Interviewer: A glutamate stands beside a patch of hydrophobic helix on our target, a bacterial anti-sigma factor antagonist. The target's sequence is: MKIEKTSENGLEIINVSGTLDLQHVPEFKQQVSGLLKNGQANIVFDLENLEFIDSAGLEALLSTLVTARKIGGFVALAGVKKTVARVFEITHMDKAFEIFSDANEAIEKLARR

The starting design, an 82-residue minibinder, is: MSLFEKVKQTEAYKEALKEAKEEEKKLVEENGFKPEDYIFKIYYYEEDGKFIVLFFLMIINPKYPKPGGLLDRMEIDKKELN

Structure prediction before any mutation:
């Protein structure tokens, strides 16, 4: 798993590459927790290079959303590709998250909020 | 009483919890999960004047291919909690 963070227009863009699973969740939560503690709670997860996610990875995204909302922020997802799209569909993640086709679309639409 | 405690008294919450537990039972039976293989989680937050509750099934045994997921979602207008 690789995490790259950038900031654009008041949004924190977090690219998650490779595998987000039970083994990698602690590192993921540590890196995201740092942003949230600093008040950087308007988050877009760019999942373009995400190749695998399990139930623990989905829970990590969801707990991040809940924490961001409690401090007045939000979490959106972008770039869910065919490799993991089925998992998001069968787990109903679209009922919890706003999902954009790519990070650029997310930035364009969310930066105006 | 906290806002979440007020929500738990509503029929909407009781129905959503019941439906989530029924879906949990269905998934557990279909896949043969044992109690140690999964965790039932409840999340809540406020959004746009509403209180949102999410019921999530986390599969914690890596041997299972099914990822669990969102069992149910409910929302209630905060004005109805007075």
């Amino acid at each position: 798993m690789k995490i790259e963070k950038t900031s654009e227009n008041g949004l924190e863009i977090i690219n998650v590459s490779g595998t987000l699973d039970l083994q990698h969740v602690p590192e993921f939560k540590q890196q995201v927790s740092g942003l949230l503690k600093n008040g950087q709670a308007n988050i877009v997860f760019d999942l373009e290079n995400l190749e695998f996610i399990d139930s623990a990875g989905l829970e990590a995204l969801l707990s991040t959303l809940v924490t961001a909302r409690k401090i007045g922020g939000f979490v959106a997802l972008a770039g869910v590709k065919k490799t993991v799209a089925r998992v998001f569909e069968i787990t109903h993640m679209d009922k919890a998250f706003e999902i954009f086709s790519d990070a650029n679309e997310a930035i364009e639409k969310l930066a105006r909020r | 009483m906290s806002l979440f405690e007020k929500v738990k008294q509503t029929e909407a919450y009781k129905e959503a919890l019941k439906e989530a537990k029924e879906e949990e039972k269905k998934l557990v039976e279909e896949n043969g999960f044992k109690p140690e293989d999964y965790i039932f989680k409840i999340y809540y937050y406020e959004e746009d004047g509403k209180f949102i509750v999410l019921f999530f099934l986390m599969i914690i045994n890596p041997k299972y291919p099914k990822p669990g997921g969102l069992l149910d979602r409910m929302e209630i207008d905060k004005k109805e909690l007075n």

How does the binder meet that glutamate?

Designer: It is the target's E59, which forms a salt bridge with the binder's K41 and a hydrogen bond with its Y43. The binder's strands cover that helix, while a loop reaches the target's S55 and T91. All structures and binding effects here are computed, not measured, and may be mistaken.

Interviewer: In the first round, what would you expect L54H+M58N to do to binding?

Designer: Probably weaken it. On the binder's second strand, H54 leans more fully on the target's L62 and A96 than leucine does. N58 gains a hydrogen bond to the target's S55 but gives up methionine's packing on A56. Either polar replacement could be responsible.

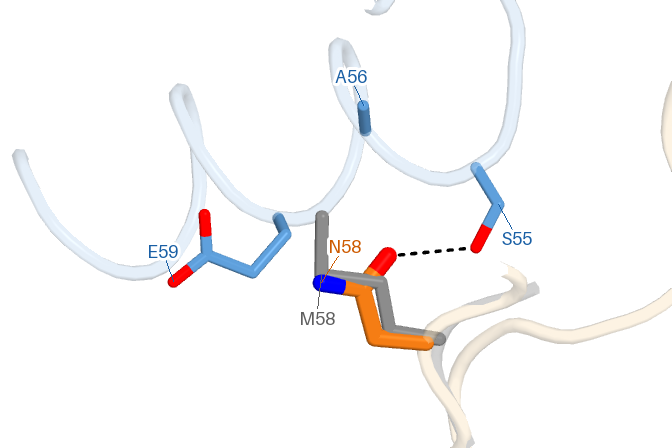
M58N beside the target's S55, A56 and E59, with the old side chain gray, the new one orange and target residues blue. Here and below, any dashes link polar atoms that lie close in one sampled model; the text follows the consensus of the predictions, so the two can differ.

Interviewer: With Y45E+M58R, is binding tightened or loosened?

Designer: Greatly loosened, by the look of the prediction. E45, on the first strand, makes a salt bridge with the target's R69, and R58 makes one with E59. But packing on the target's L65 and A56 disappears, so the new charge pairs seem a poor trade for nonpolar contact.

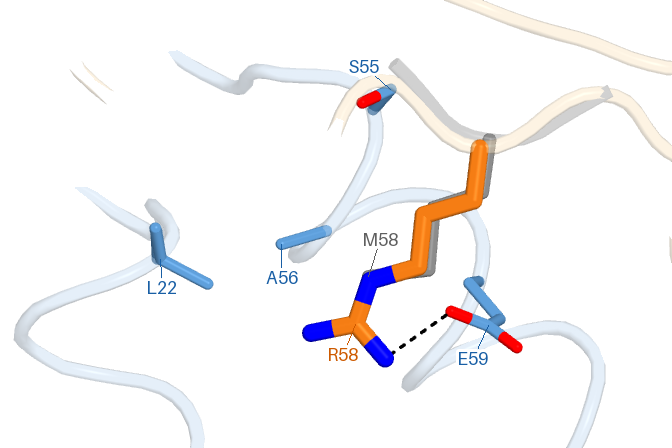
M58R with the target's L22, S55, A56 and E59.

Interviewer: Is the K41R+Y45W variant going to bind worse?

Designer: Yes, worse in the model. R41 keeps the salt bridge to the target's E59 without lysine's packing against it. W45 touches the target's L65 and R69, as tyrosine does, so the larger ring finds no new partner. I can't separate their effects.

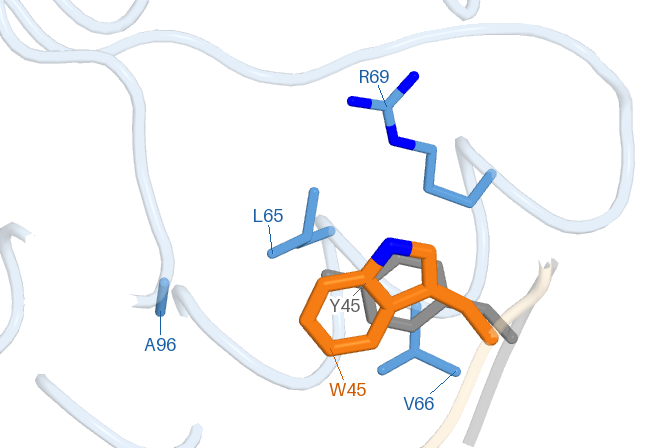
Y45W with the target's L65, V66, R69 and A96.

Interviewer: What would you expect from E47Q?

Designer: Probably no real change, so it isn't kept. This first-strand residue swaps a salt bridge with the target's R69 for a hydrogen bond and still rests against it. A neutral polar partner appears to be enough.

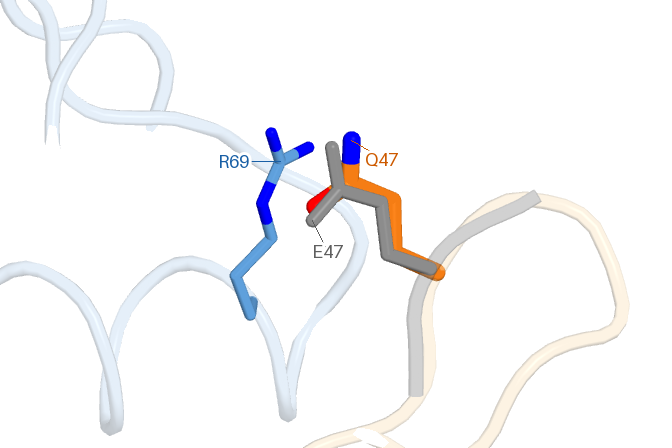
E47Q with the target's R69.

Interviewer: Does G68T tighten or loosen binding?

Designer: It is predicted to tighten it, making this the best design so far. In the binder's loop, glycine grazes the target's S55 and T91, and threonine also brushes L58. Such faint contacts hardly explain the gain, though threonine may restrict a flexible backbone.

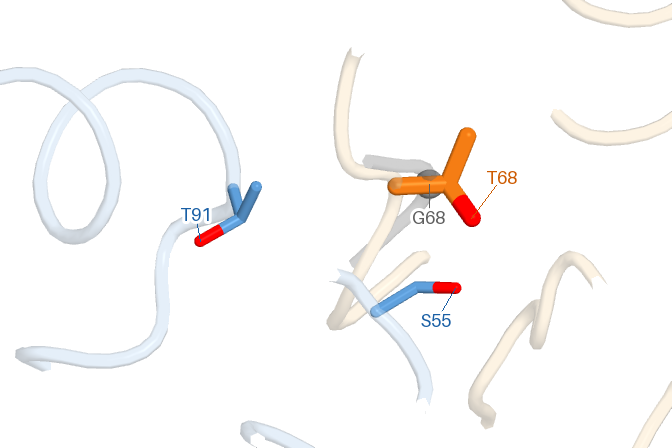
G68T with the target's S55 and T91.

Interviewer: With T68 in place, does Y43D+G69A bind worse?

Designer: Yes, far worse by prediction, and the model cannot place the binder reliably. Y43 lies across the target's E59, L62, S63 and V66. Aspartate would remove that cover and bring negative charge near E59. Alanine might also strain the loop, where G69 skims the target's T91 and M93.

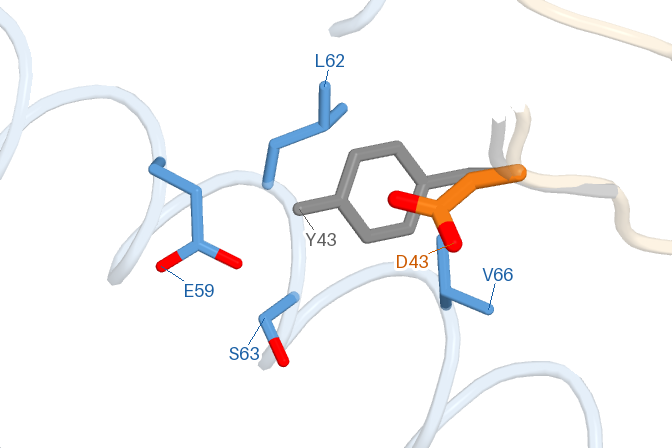
Y43D with the target's E59, L62, S63 and V66.

Interviewer: What should K41E+L54K do?

Designer: Probably weaken binding severely, again leaving no trustworthy arrangement. I infer that E41 would repel the target's E59, which lysine attracts, while K54 would put a charge where leucine meets the target's oily L62.

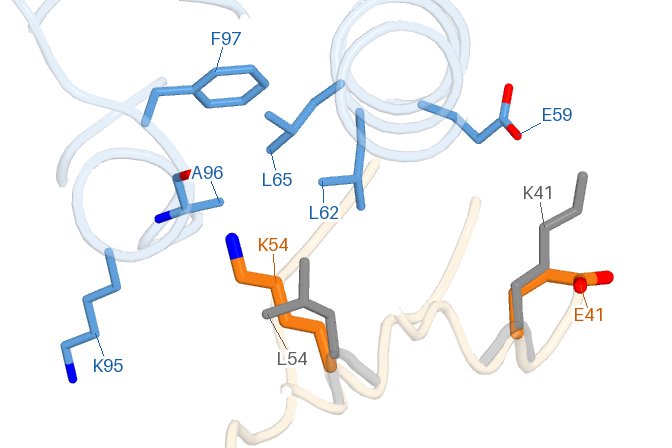
K41E+L54K laid onto the earlier design's pose, with the target's E59, L62, L65, K95, A96 and F97.

Interviewer: Is binding tighter or looser with P67S?

Designer: Much looser, the model suggests. This loop proline sits against the target's D54, V87 and T91, and serine retains only D54. The ring probably supplies both nonpolar surface and a fixed bend.

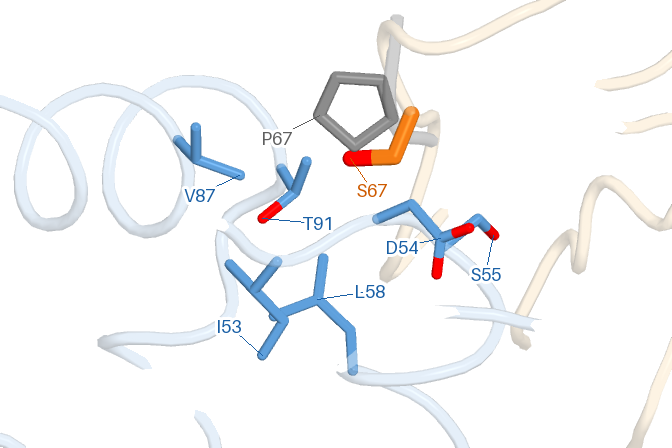
P67S with the target's I53, D54, S55, L58, V87 and T91.

Interviewer: And is P67G going to bind worse than the best design so far?

Designer: Yes, it is expected to be far worse. Glycine has only glancing contact with the target's S55 and T91. Like serine, it lacks proline's ring and its rigidity, which supports the same reading.

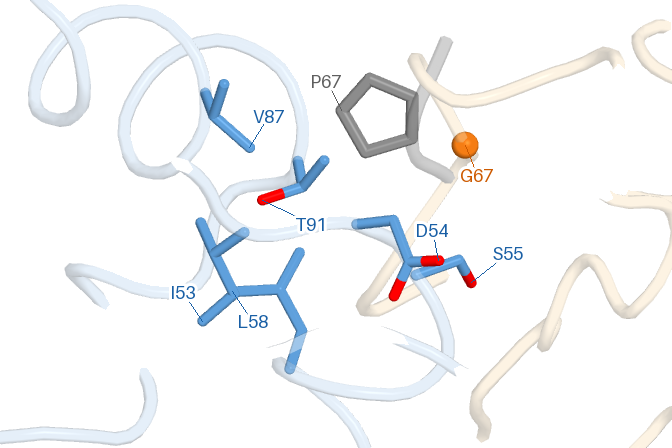
P67G with the target's I53, D54, S55, L58, V87 and T91.

Interviewer: What do you expect of L54Y+I59V?

Designer: Probably stronger binding, and both replacements carry forward. Y54 keeps leucine's contact with the target's L62 and extends to A96. The binder's V59, on the same strand, preserves isoleucine's backbone hydrogen bond to the target's S55. The longer reach is a plausible cause, but valine may contribute.

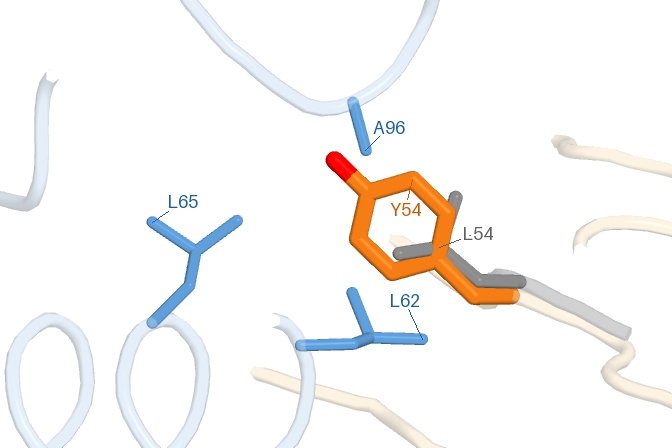
L54Y with the target's L62, L65 and A96.

Interviewer: On that design, does K41Y tighten or loosen things?

Designer: It looks to loosen them drastically, with no dependable model of the complex. Lysine both lies along the target's E59 and pairs with its charge. Tyrosine cannot make that salt bridge, and its ring may fit badly.

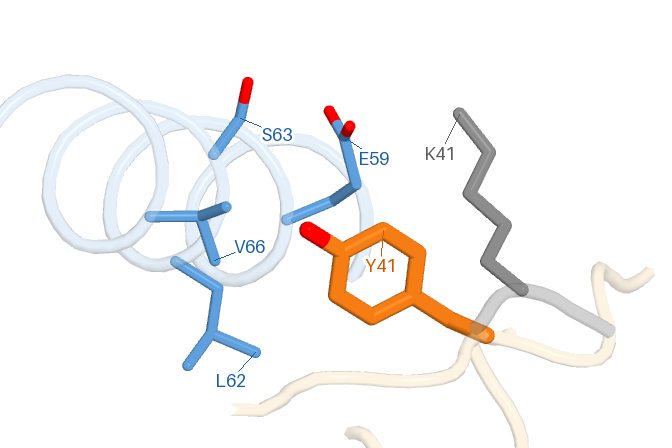
K41Y with the target's E59, L62, S63 and V66.

Interviewer: Will M58A bind worse?

Designer: Yes, as modelled. Methionine covers the target's A56 and E59, whereas alanine scarcely reaches E59. With nothing else replaced, this suggests that the long nonpolar side chain itself helps.

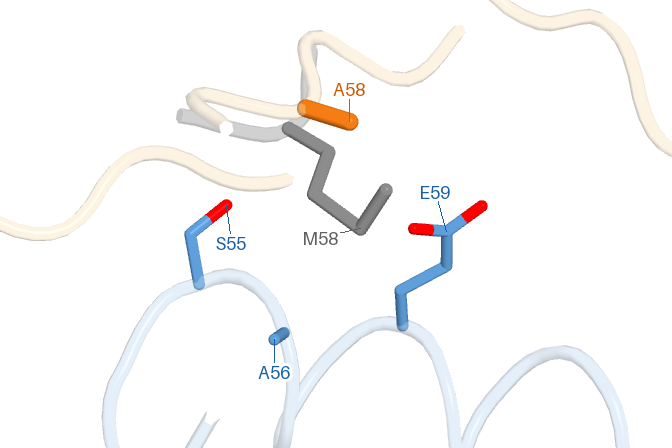
M58A with the target's S55, A56 and E59.

Interviewer: What would M58E+T68G do?

Designer: Probably weaken binding a great deal. E58 still touches the target's A56 and E59, but sets like charges close together. G68 loses threonine's light touch on the target's L58, and the binder's P67 comes away from V87 and T91. Repulsion and a shifted loop could both matter, despite new backbone hydrogen bonds to the target's S55.

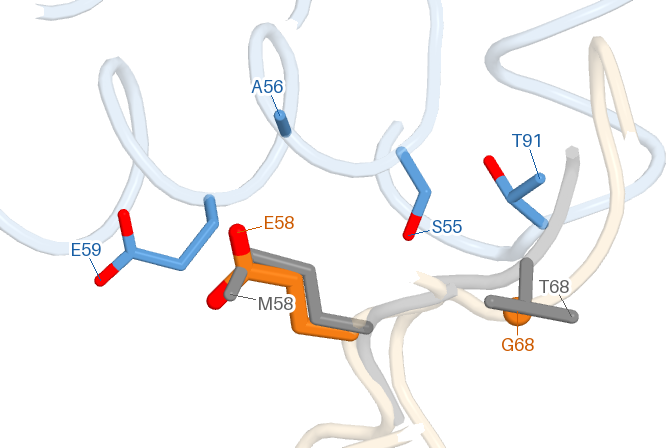
M58E+T68G with the target's S55, A56, E59 and T91.

Interviewer: With Y54L+T68G, is the grip tighter or looser?

Designer: Far looser, going by the prediction. Both positions revert to their starting residues. L54 holds the target's L62 but loses A96, and G68 only skims T91. The binder's P67 again leaves the target's V87, hinting that threonine helps position the loop, though either reversal may carry the cost.

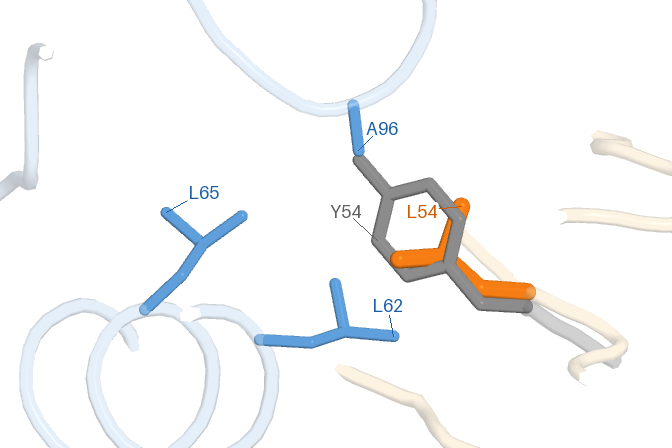
Y54L with the target's L62, L65 and A96.

Interviewer: Does Y54M bind worse?

Designer: No, about equally in the model, and tyrosine stays. Methionine reaches the same target residues, L62 and A96, so an aromatic ring seems unnecessary. Histidine reaches both too, in a weaker variant that also carries M58N, so those contacts alone guarantee nothing.

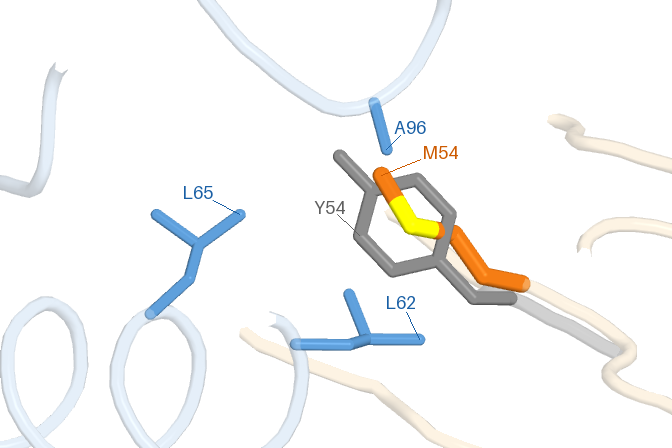
Y54M with the target's L62, L65 and A96.

Interviewer: What would you expect Y43F+M74F to do?

Designer: Probably strengthen binding, and both are kept. F43 loses the hydrogen bond to the target's E59 but still covers E59, L62, S63 and V66, so the hydroxyl appears dispensable. Position 74, on the third strand, has no lasting target contact with either side chain, so any effect is likely indirect. The binder's T68 now hydrogen-bonds to the target's S55 in place of V59, but that also happens with Y54M, without a gain.

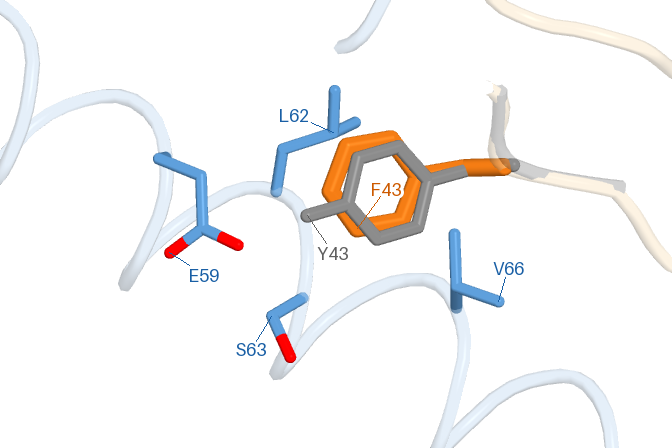
Y43F with the target's E59, L62, S63 and V66.

Interviewer: Does F43W+M58H tighten or loosen binding?

Designer: The prediction is a large loosening, with no convincing placement of the binder. Tryptophan may be too bulky where phenylalanine lies on the target's helix. Histidine may poorly mimic methionine's flexible fit over the target's S55, A56 and E59. Neither is tried alone.

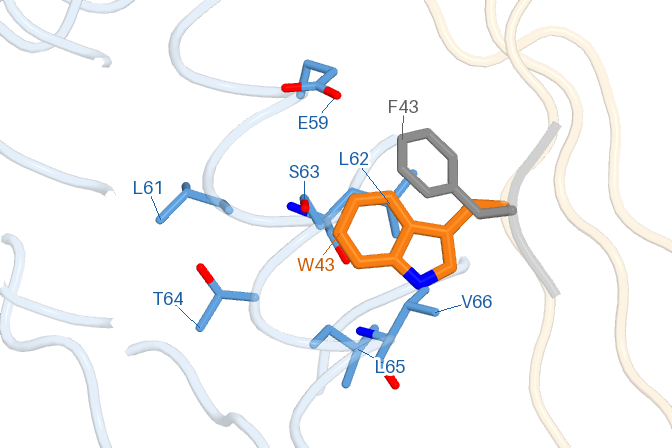
F43W laid onto the earlier design's pose, with the target's E59, L61, L62, S63, T64, L65 and V66.

Interviewer: Which design comes out best overall?

Designer: The one with Y43F+L54Y+I59V+G68T+M74F, predicted to bind far better than the start, with a confidently modelled interface. Its sequence is: MSLFEKVKQTEAYKEALKEAKEEEKKLVEENGFKPEDYIFKIFYYEEDGKFIVYFFLMVINPKYPKPTGLLDRFEIDKKELN

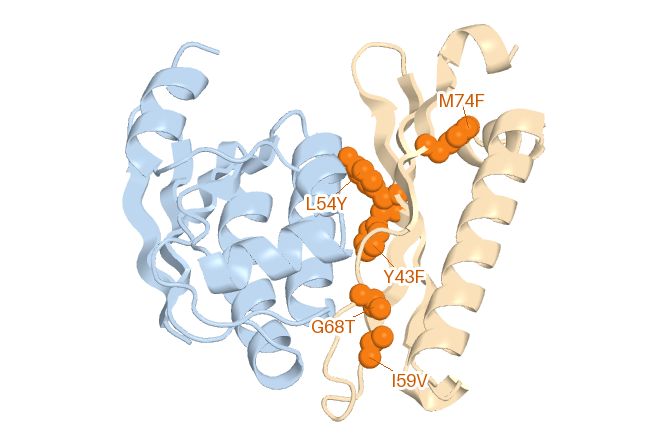
The whole final complex, with the target pale blue, the binder pale orange and side chains that differ from the start as orange spheres.

Interviewer: So what does this target want from a binder?

Designer: The predictions favor nonpolar cover around the target's E59 and L62, with a charge partner for E59. On the binder, that means lysine at 41, phenylalanine at 43, tyrosine or methionine at 54, and methionine at 58. The binder's F56, never varied, lies on the target's L58, E59, L62 and M93. Near the target's R69, they favor keeping tyrosine at 45, with glutamate or glutamine at 47.

In the loop, they favor proline at 67 against the target's V87, I90 and T91, and threonine at 68 by S55, while the binder's L70 makes a backbone hydrogen bond to T91. They argue against losing that proline or the lysine, shortening M58, placing acids near the target's E59, and trading nonpolar packing for extra salt bridges.